Biochemist: A tryptophan stands out on one strand of our target, a bacterial HNH endonuclease. The binder is a nanobody, numbered sequentially along its chain.

Target: MPIESLPTFTKPARQRWESIPADTRKRLLSNVWCGHCRHETAITHFSGAIKGGDLLLVGQCTACHGDVARVIEGS

Starting nanobody: DVQLVESGGGLVQPGGSLRLSCAYSGSVRSIKPLDWYRQAPGKERELVAGININYANYADSTNYADSVKGRFTISRDSAKNTVYLQMNSLKPEDTAVYYCNAYTIRYLESYNYWGQGTQVTVSS

Here is the predicted structure of the unmutated complex.
Amino acid sequence: MPIESLPTFTKPARQRWESIPADTRKRLLSNVWCGHCRHETAITHFSGAIKGGDLLLVGQCTACHGDVARVIEGS
Amino acid sequence: DVQLVESGGGLVQPGGSLRLSCAYSGSVRSIKPLDWYRQAPGKERELVAGININYANYADSTNYADSVKGRFTISRDSAKNTVYLQMNSLKPEDTAVYYCNAYTIRYLESYNYWGQGTQVTVSS
Repeated sequence: MPIESLPTFTKPARQRWESIPADTRKRLLSNVWCGHCRHETAITHFSGAIKGGDLLLVGQCTACHGDVARVIEGS
Repeated sequence: DVQLVESGGGLVQPGGSLRLSCAYSGSVRSIKPLDWYRQAPGKERELVAGININYANYADSTNYADSVKGRFTISRDSAKNTVYLQMNSLKPEDTAVYYCNAYTIRYLESYNYWGQGTQVTVSS
């Protein structure tokens, strides 16, 4: 597809995500646990939302394409 | 911190059933997968079953070692912070210490938690 959609974020989630330094964001995206592969992996094609005060990223494991999630605690 | 406690092991005849429990406590609301492993004497610890909480779909996904598919079922009760392993049609080769395991990432730090294990013995 010629248009790659940016990650779909709710407005509060985007604000929280963009408040994180860029280098830290890269580390968070590569520091995701895949329950199927049983190792740390990178997340791709992810969306973001606030759940219970935390930033929740949901997407796919780059290795197996299975569903993965990354919780980034707000406090 | 996170603590895992297994229970429900015991001695059972071939063909019998057992239900193992893994109770978890501490800062566990962000724990995603909870796995059962087993270790027979002289063998490496091996994965038996895993449950991965899928926040996007609000449905859990499960996986099983080939040797236990169709006989074992992993499930959870979030109200009790407990994961179960229902073991049916048990065979002598299922004899092992069973451990529950949780791998948690908080911000940029990784934590790997193991229970103390519960013995399952399948013997005529």

Structural biologist: Every structure and binding outcome here is computed, not measured. That tryptophan is Trp33, and the starting nanobody has no reliable placement on the target.

Biochemist: How would you characterise the impact of P33A/E109Y on the bound state?

Structural biologist: It is predicted to be stabilised, making this mutant the baseline. A defined pose appears, with CDR1's Ala33 against target Trp33 and CDR3's Tyr109 grazing target Asn31. Either swap could be responsible.

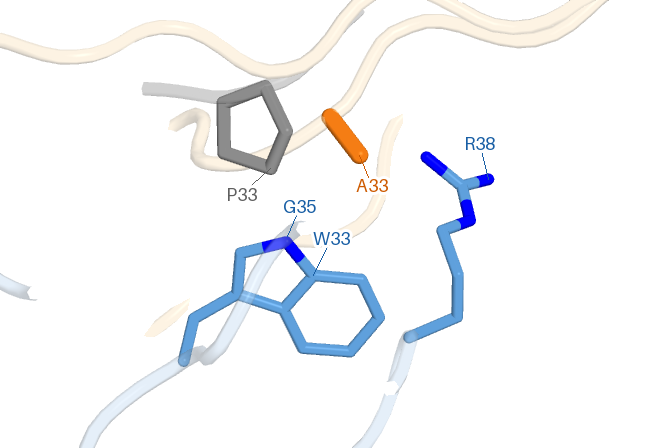
P33A near target Trp33, Gly35 and Arg38, with the old side chain gray, the new one orange and target residues blue. Only one of the repeated predictions is pictured each time, with dashes for its possible hydrogen bonds; the text follows the consensus of the predictions, so the two can differ.

Biochemist: Does the binder attach better after N52Y?

Structural biologist: No, far less well in the model, which finds no dependable pose. Asn52 in CDR2 hydrogen-bonds to target Trp33, Arg38 and the backbone of Gly35. Tyrosine is probably too large to replace that compact amide.

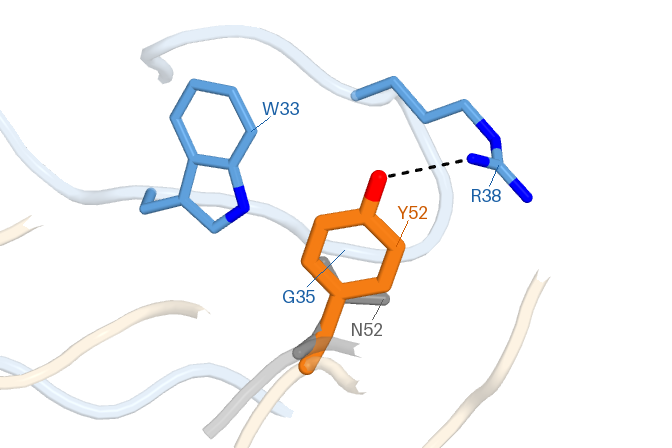
N52Y beside target Trp33, Gly35 and Arg38.

Biochemist: Tighter or looser after N52I?

Structural biologist: Much looser, by prediction, again without a settled pose. Isoleucine is nearer asparagine's size but its side chain cannot hydrogen-bond, suggesting that polarity matters too.

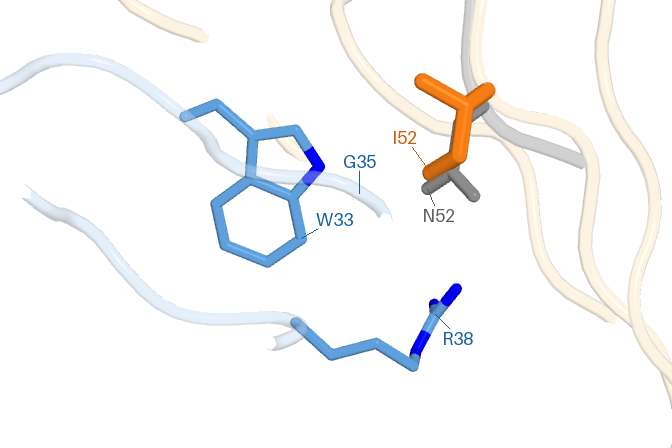
N52I beside target Trp33, Gly35 and Arg38.

Biochemist: What is the expected affinity change for N52M/Y107H?

Structural biologist: A large predicted decrease, with no trustworthy placement. Besides removing the Asn52 amide, this mutant alters CDR3's Tyr107, which rests against target Thr24, Leu28 and Ile72 while its backbone hydrogen-bonds to Asn31 and Arg70. The Asn52 swap alone might explain it.

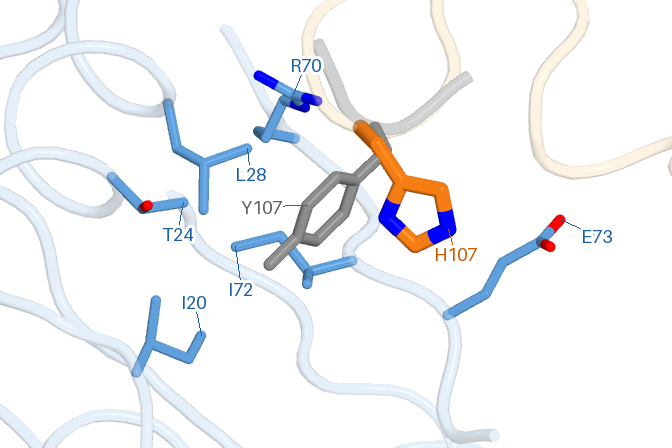
Y107H among target Thr24, Leu28, Arg70 and Ile72.

Biochemist: Should I expect A33F/I105M to boost binding?

Structural biologist: No, expect a steep decline and an unresolved pose. In the baseline, Ala33 touches target Trp33, and CDR3's Ile105 lies against Asn31, Trp33 and Glu40. A bulky ring or a longer chain could each upset that fit.

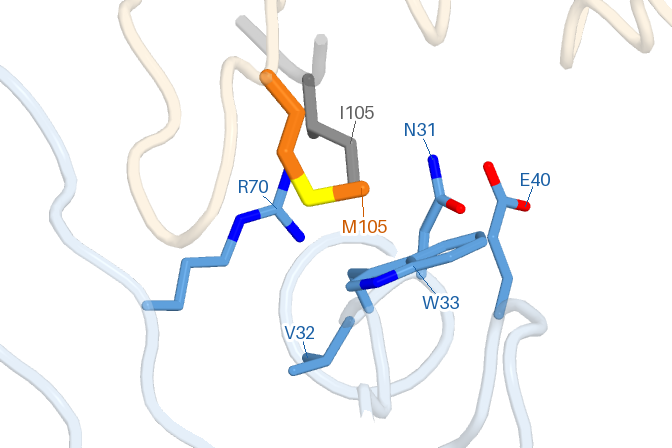
I105M near target Asn31, Trp33 and Glu40.

Biochemist: How does I51M/Y103L affect the bound state?

Structural biologist: It is destabilised in the model. Tyr103 in CDR3 contacts target Trp33 and Glu40, hydrogen-bonding to the latter; leucine keeps only Trp33. In CDR2, Met51 brushes target Arg38 where isoleucine has no stable contact, and Tyr58 gains target Val58. Losing Glu40 plausibly outweighs those additions.

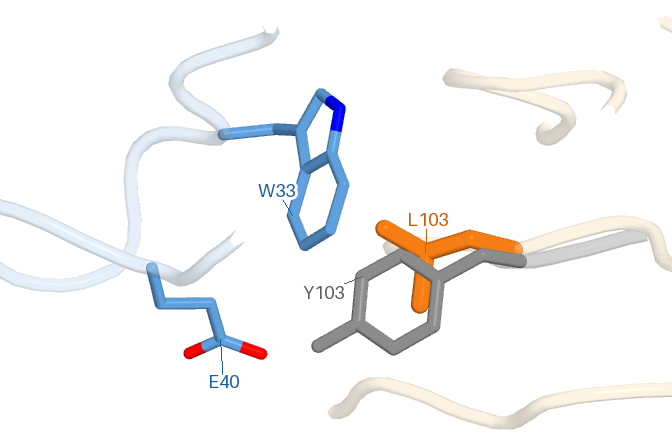
Y103L next to target Trp33 and Glu40.

Biochemist: Is attachment better with A33M?

Structural biologist: No, it is predicted to be poorer, and the pose becomes uncertain. This swap stands alone, suggesting little room for more than alanine's methyl against target Trp33.

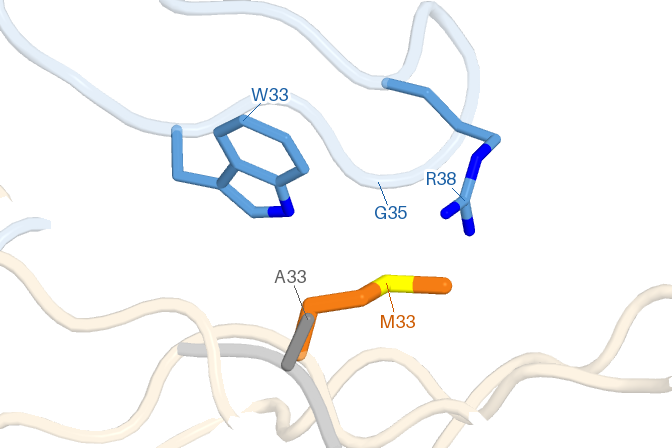
A33M near target Trp33, Gly35 and Arg38.

Biochemist: Tighter or looser with R29S/K32V?

Structural biologist: Much tighter, as computed, and this becomes the baseline. In CDR1, Arg29's salt bridge to target Asp54 disappears, and serine finds no lasting partner. Val32 meets target Trp33 just as lysine does. The contacts don't explain the gain, though a compact hydrophobic group may suit the indole better.

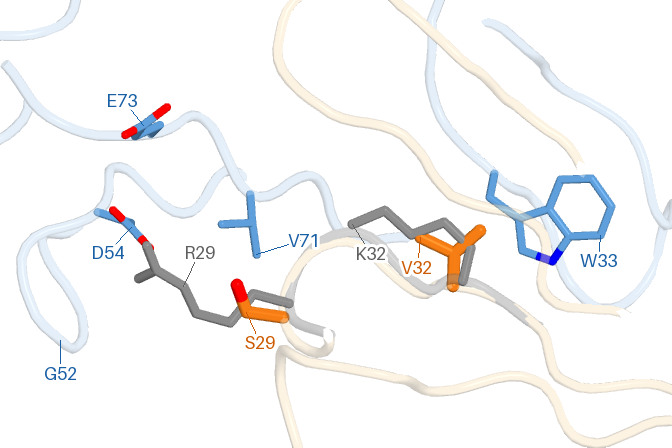
K32V and R29S with target Trp33, Asp54, Val71 and Glu73.

Biochemist: What affinity change is expected for A33P?

Structural biologist: A large predicted decrease. Restoring proline replaces alanine's contact with target Trp33 with no convincing pose at all. Proline restricts the backbone and lacks an amide hydrogen, so it may distort CDR1. This suggests alanine contributes to the earlier paired gain.

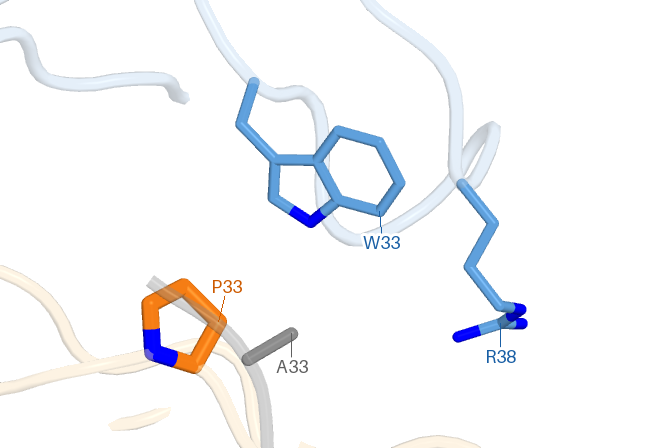
A33P near target Trp33 and Arg38.

Biochemist: Should I expect a boost from Y58I/Y103N?

Structural biologist: No, a sharp decline is likely. Ile58 just reaches target Asp67, where tyrosine has no persistent contact. Asn103 keeps target Trp33 but, like leucine, loses Glu40. Polarity without tyrosine's reach seems insufficient, although both tests include another swap.

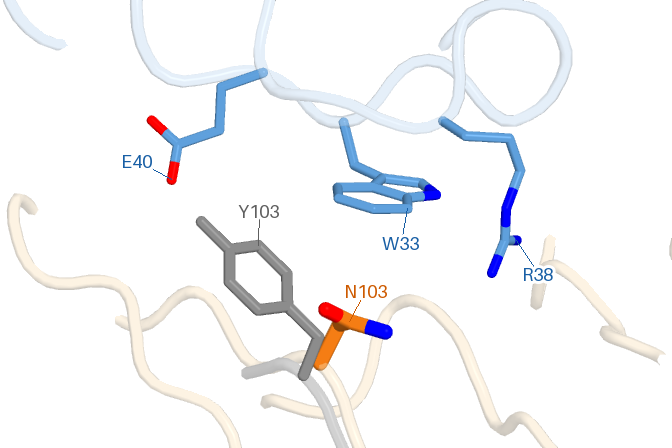
Y103N with target Trp33, Arg38 and Glu40.

Biochemist: What does N52Y do to the bound state on this baseline?

Structural biologist: It strongly destabilises the modelled complex. This time there is a pose: tyrosine leans on target Trp33 and Gly35 but makes none of asparagine's hydrogen bonds. Binder Leu47 gains target Arg38, while Ile105 loses target Glu40. Packing apparently cannot replace that polar network.

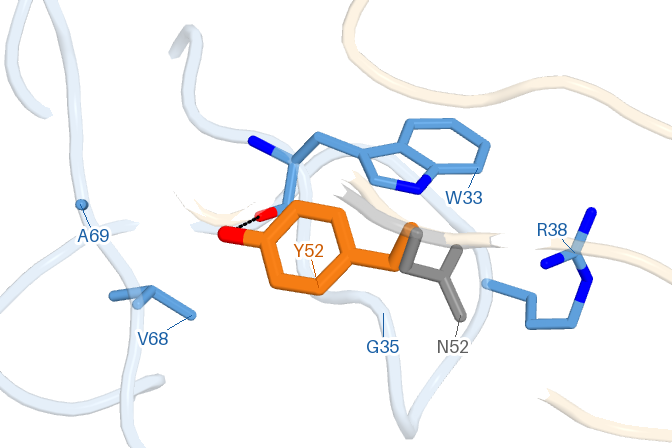
N52Y amid target Trp33, Gly35, Arg38 and Ala69.

Biochemist: Does the binder attach better after L108F?

Structural biologist: No, about as before in the prediction, so leucine stays. Leu108 in CDR3 sits against the target's helical Arg27 and Leu28. Phenylalanine adds Thr24, which binder Tyr107 loses, while binder Ser29 and Tyr107 gain hydrogen bonds to target Glu73. The rearrangement seems to break even.

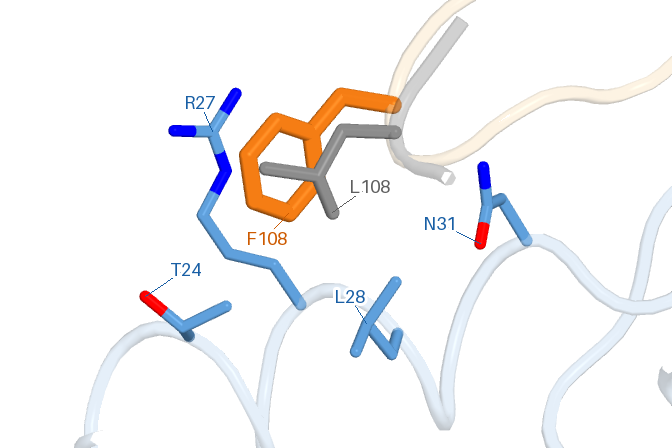
L108F against target Thr24, Arg27 and Leu28.

Biochemist: Tighter or looser after N52Y/Y107D?

Structural biologist: Far looser, the model says. Tyr52 again forfeits asparagine's hydrogen bonds. Asp107 makes backbone bonds to target Asn31 and Arg70 but abandons Thr24, Leu28 and Ile72, a largely nonpolar patch ill suited to a carboxylate. N52Y is already very costly alone, so aspartate's share is unclear.

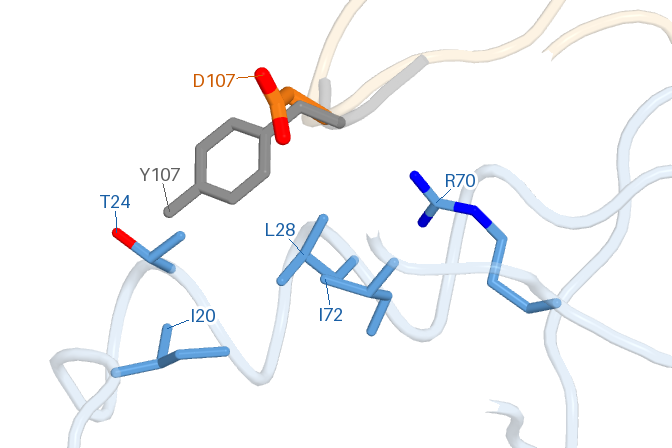
Y107D among target Thr24, Leu28, Arg70 and Ile72.

Biochemist: What is the expected affinity change for N54D?

Structural biologist: A predicted increase, and the swap joins the baseline. Neither asparagine nor aspartate at this CDR2 position holds a contact with the target, so contacts offer no explanation. Longer-range attraction to the target's basic residues is one possibility.

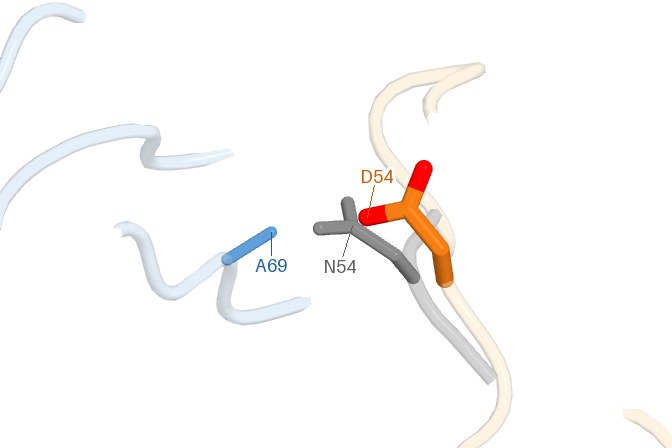
N54D near target Ala69.

Biochemist: Should I expect L108W to boost binding?

Structural biologist: No, expect a decline. Tryptophan keeps target Arg27 and reaches Thr24 but gives up Leu28, and binder Tyr107 loses Thr24 and Ile72. Phenylalanine is tolerated here, so the larger indole probably crowds its neighbour.

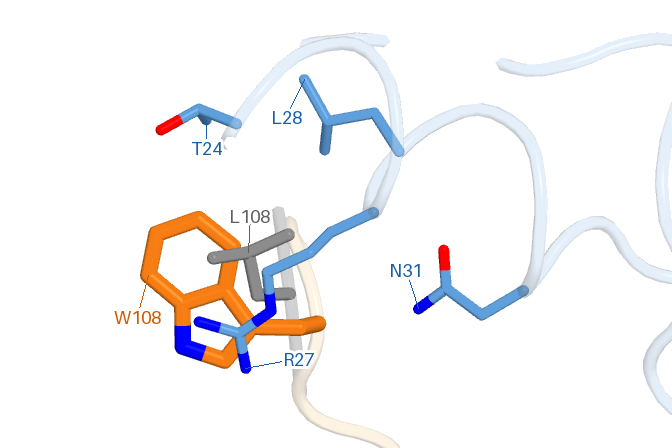
L108W against target Thr24, Arg27 and Leu28.

Biochemist: How would you characterise the bound state after I51W/Y107V?

Structural biologist: Greatly destabilised in the prediction, with no credible pose. Ile51 only skims target Arg38, and tryptophan there might disturb CDR2. Valine is probably too short to span target Thr24, Leu28 and Ile72 as Tyr107 does. Either could be the cause.

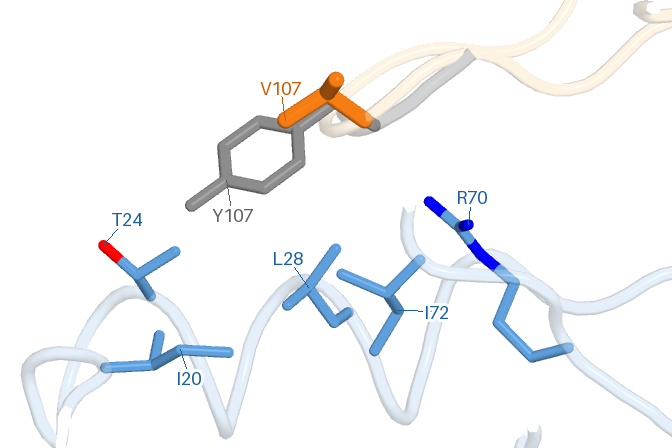
Y107V among target Thr24, Leu28, Arg70 and Ile72.

Biochemist: Is attachment better with L108I?

Structural biologist: No, it is computed to be much the same, and the baseline keeps leucine. Isoleucine preserves the contacts with target Arg27 and Leu28, as suits a hydrophobic side chain of equal size.

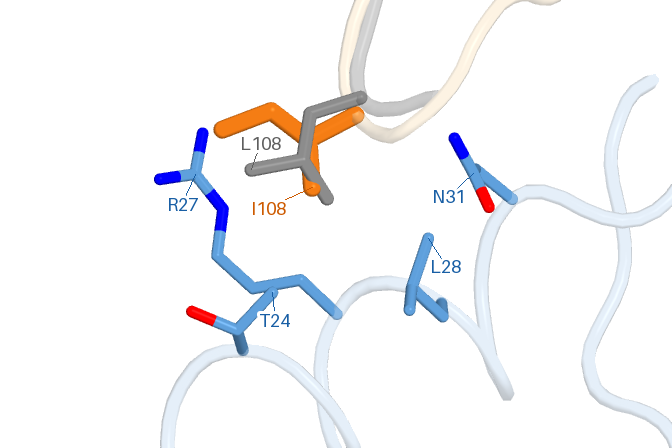
L108I against target Thr24, Arg27 and Leu28.

Biochemist: Tighter or looser after D35Y/S110G?

Structural biologist: Much looser, by prediction. CDR1's Asp35 forms a salt bridge with target Arg38, whereas tyrosine merely brushes Trp33. Glycine removes the hydrogen bond from CDR3's Ser110 to target Glu40. Binder Asn52 also loses its bond to Arg38, and Tyr103 its packing against Glu40. Both charged anchors suffer, so neither swap can be singled out.

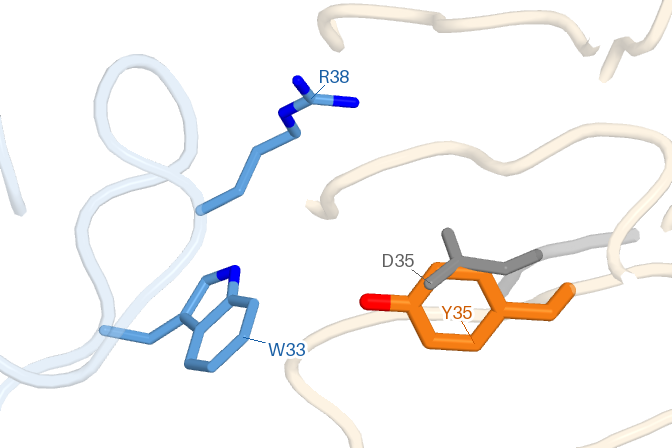
D35Y near target Trp33 and Arg38.

Biochemist: Which design comes out best overall?

Structural biologist: The one carrying R29S/K32V/P33A/N54D/E109Y, with a confidently modelled interface and far better predicted binding than the start.

Final nanobody: DVQLVESGGGLVQPGGSLRLSCAYSGSVSSIVALDWYRQAPGKERELVAGINIDYANYADSTNYADSVKGRFTISRDSAKNTVYLQMNSLKPEDTAVYYCNAYTIRYLYSYNYWGQGTQVTVSS

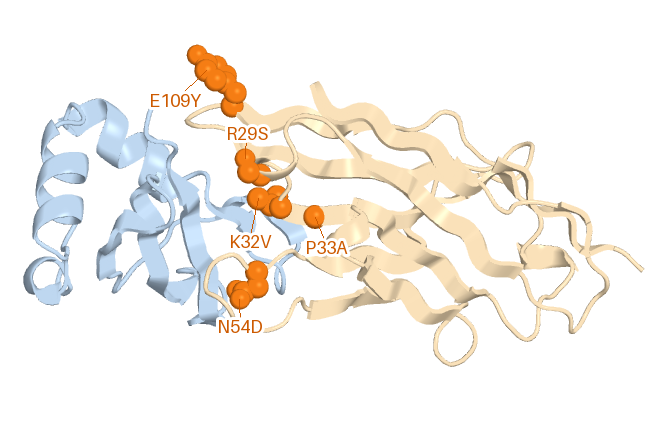
The final complex, with the target pale blue, the binder pale orange and side chains that differ from the start as orange spheres.

Biochemist: So what does this target want from a binder?

Structural biologist: The predictions favor surrounding target Trp33 with the binder's compact Val32 and Ala33, alongside Tyr103 and Ile105. They favor polar partners for the nearby charges: Asp35 and the small amide of Asn52 for target Arg38, and the hydroxyls of Tyr103 and Ser110 for target Glu40.

Binder Tyr107 covers the patch formed by target Thr24, Leu28 and Ile72, and position 108 accepts leucine, isoleucine or phenylalanine. Binder residues 55 to 57 add untested contacts with target Lys51, Val58 and Val71, and aspartate is preferred at binder position 54 for unclear reasons.

The clearest things to avoid in the binder are proline or a long side chain at 33, loss of asparagine's hydrogen bonding at 52, and tryptophan at 108. Replacing Asp35, Tyr103, Ile105, Tyr107 or Ser110 also looks risky, though that evidence comes only from paired swaps.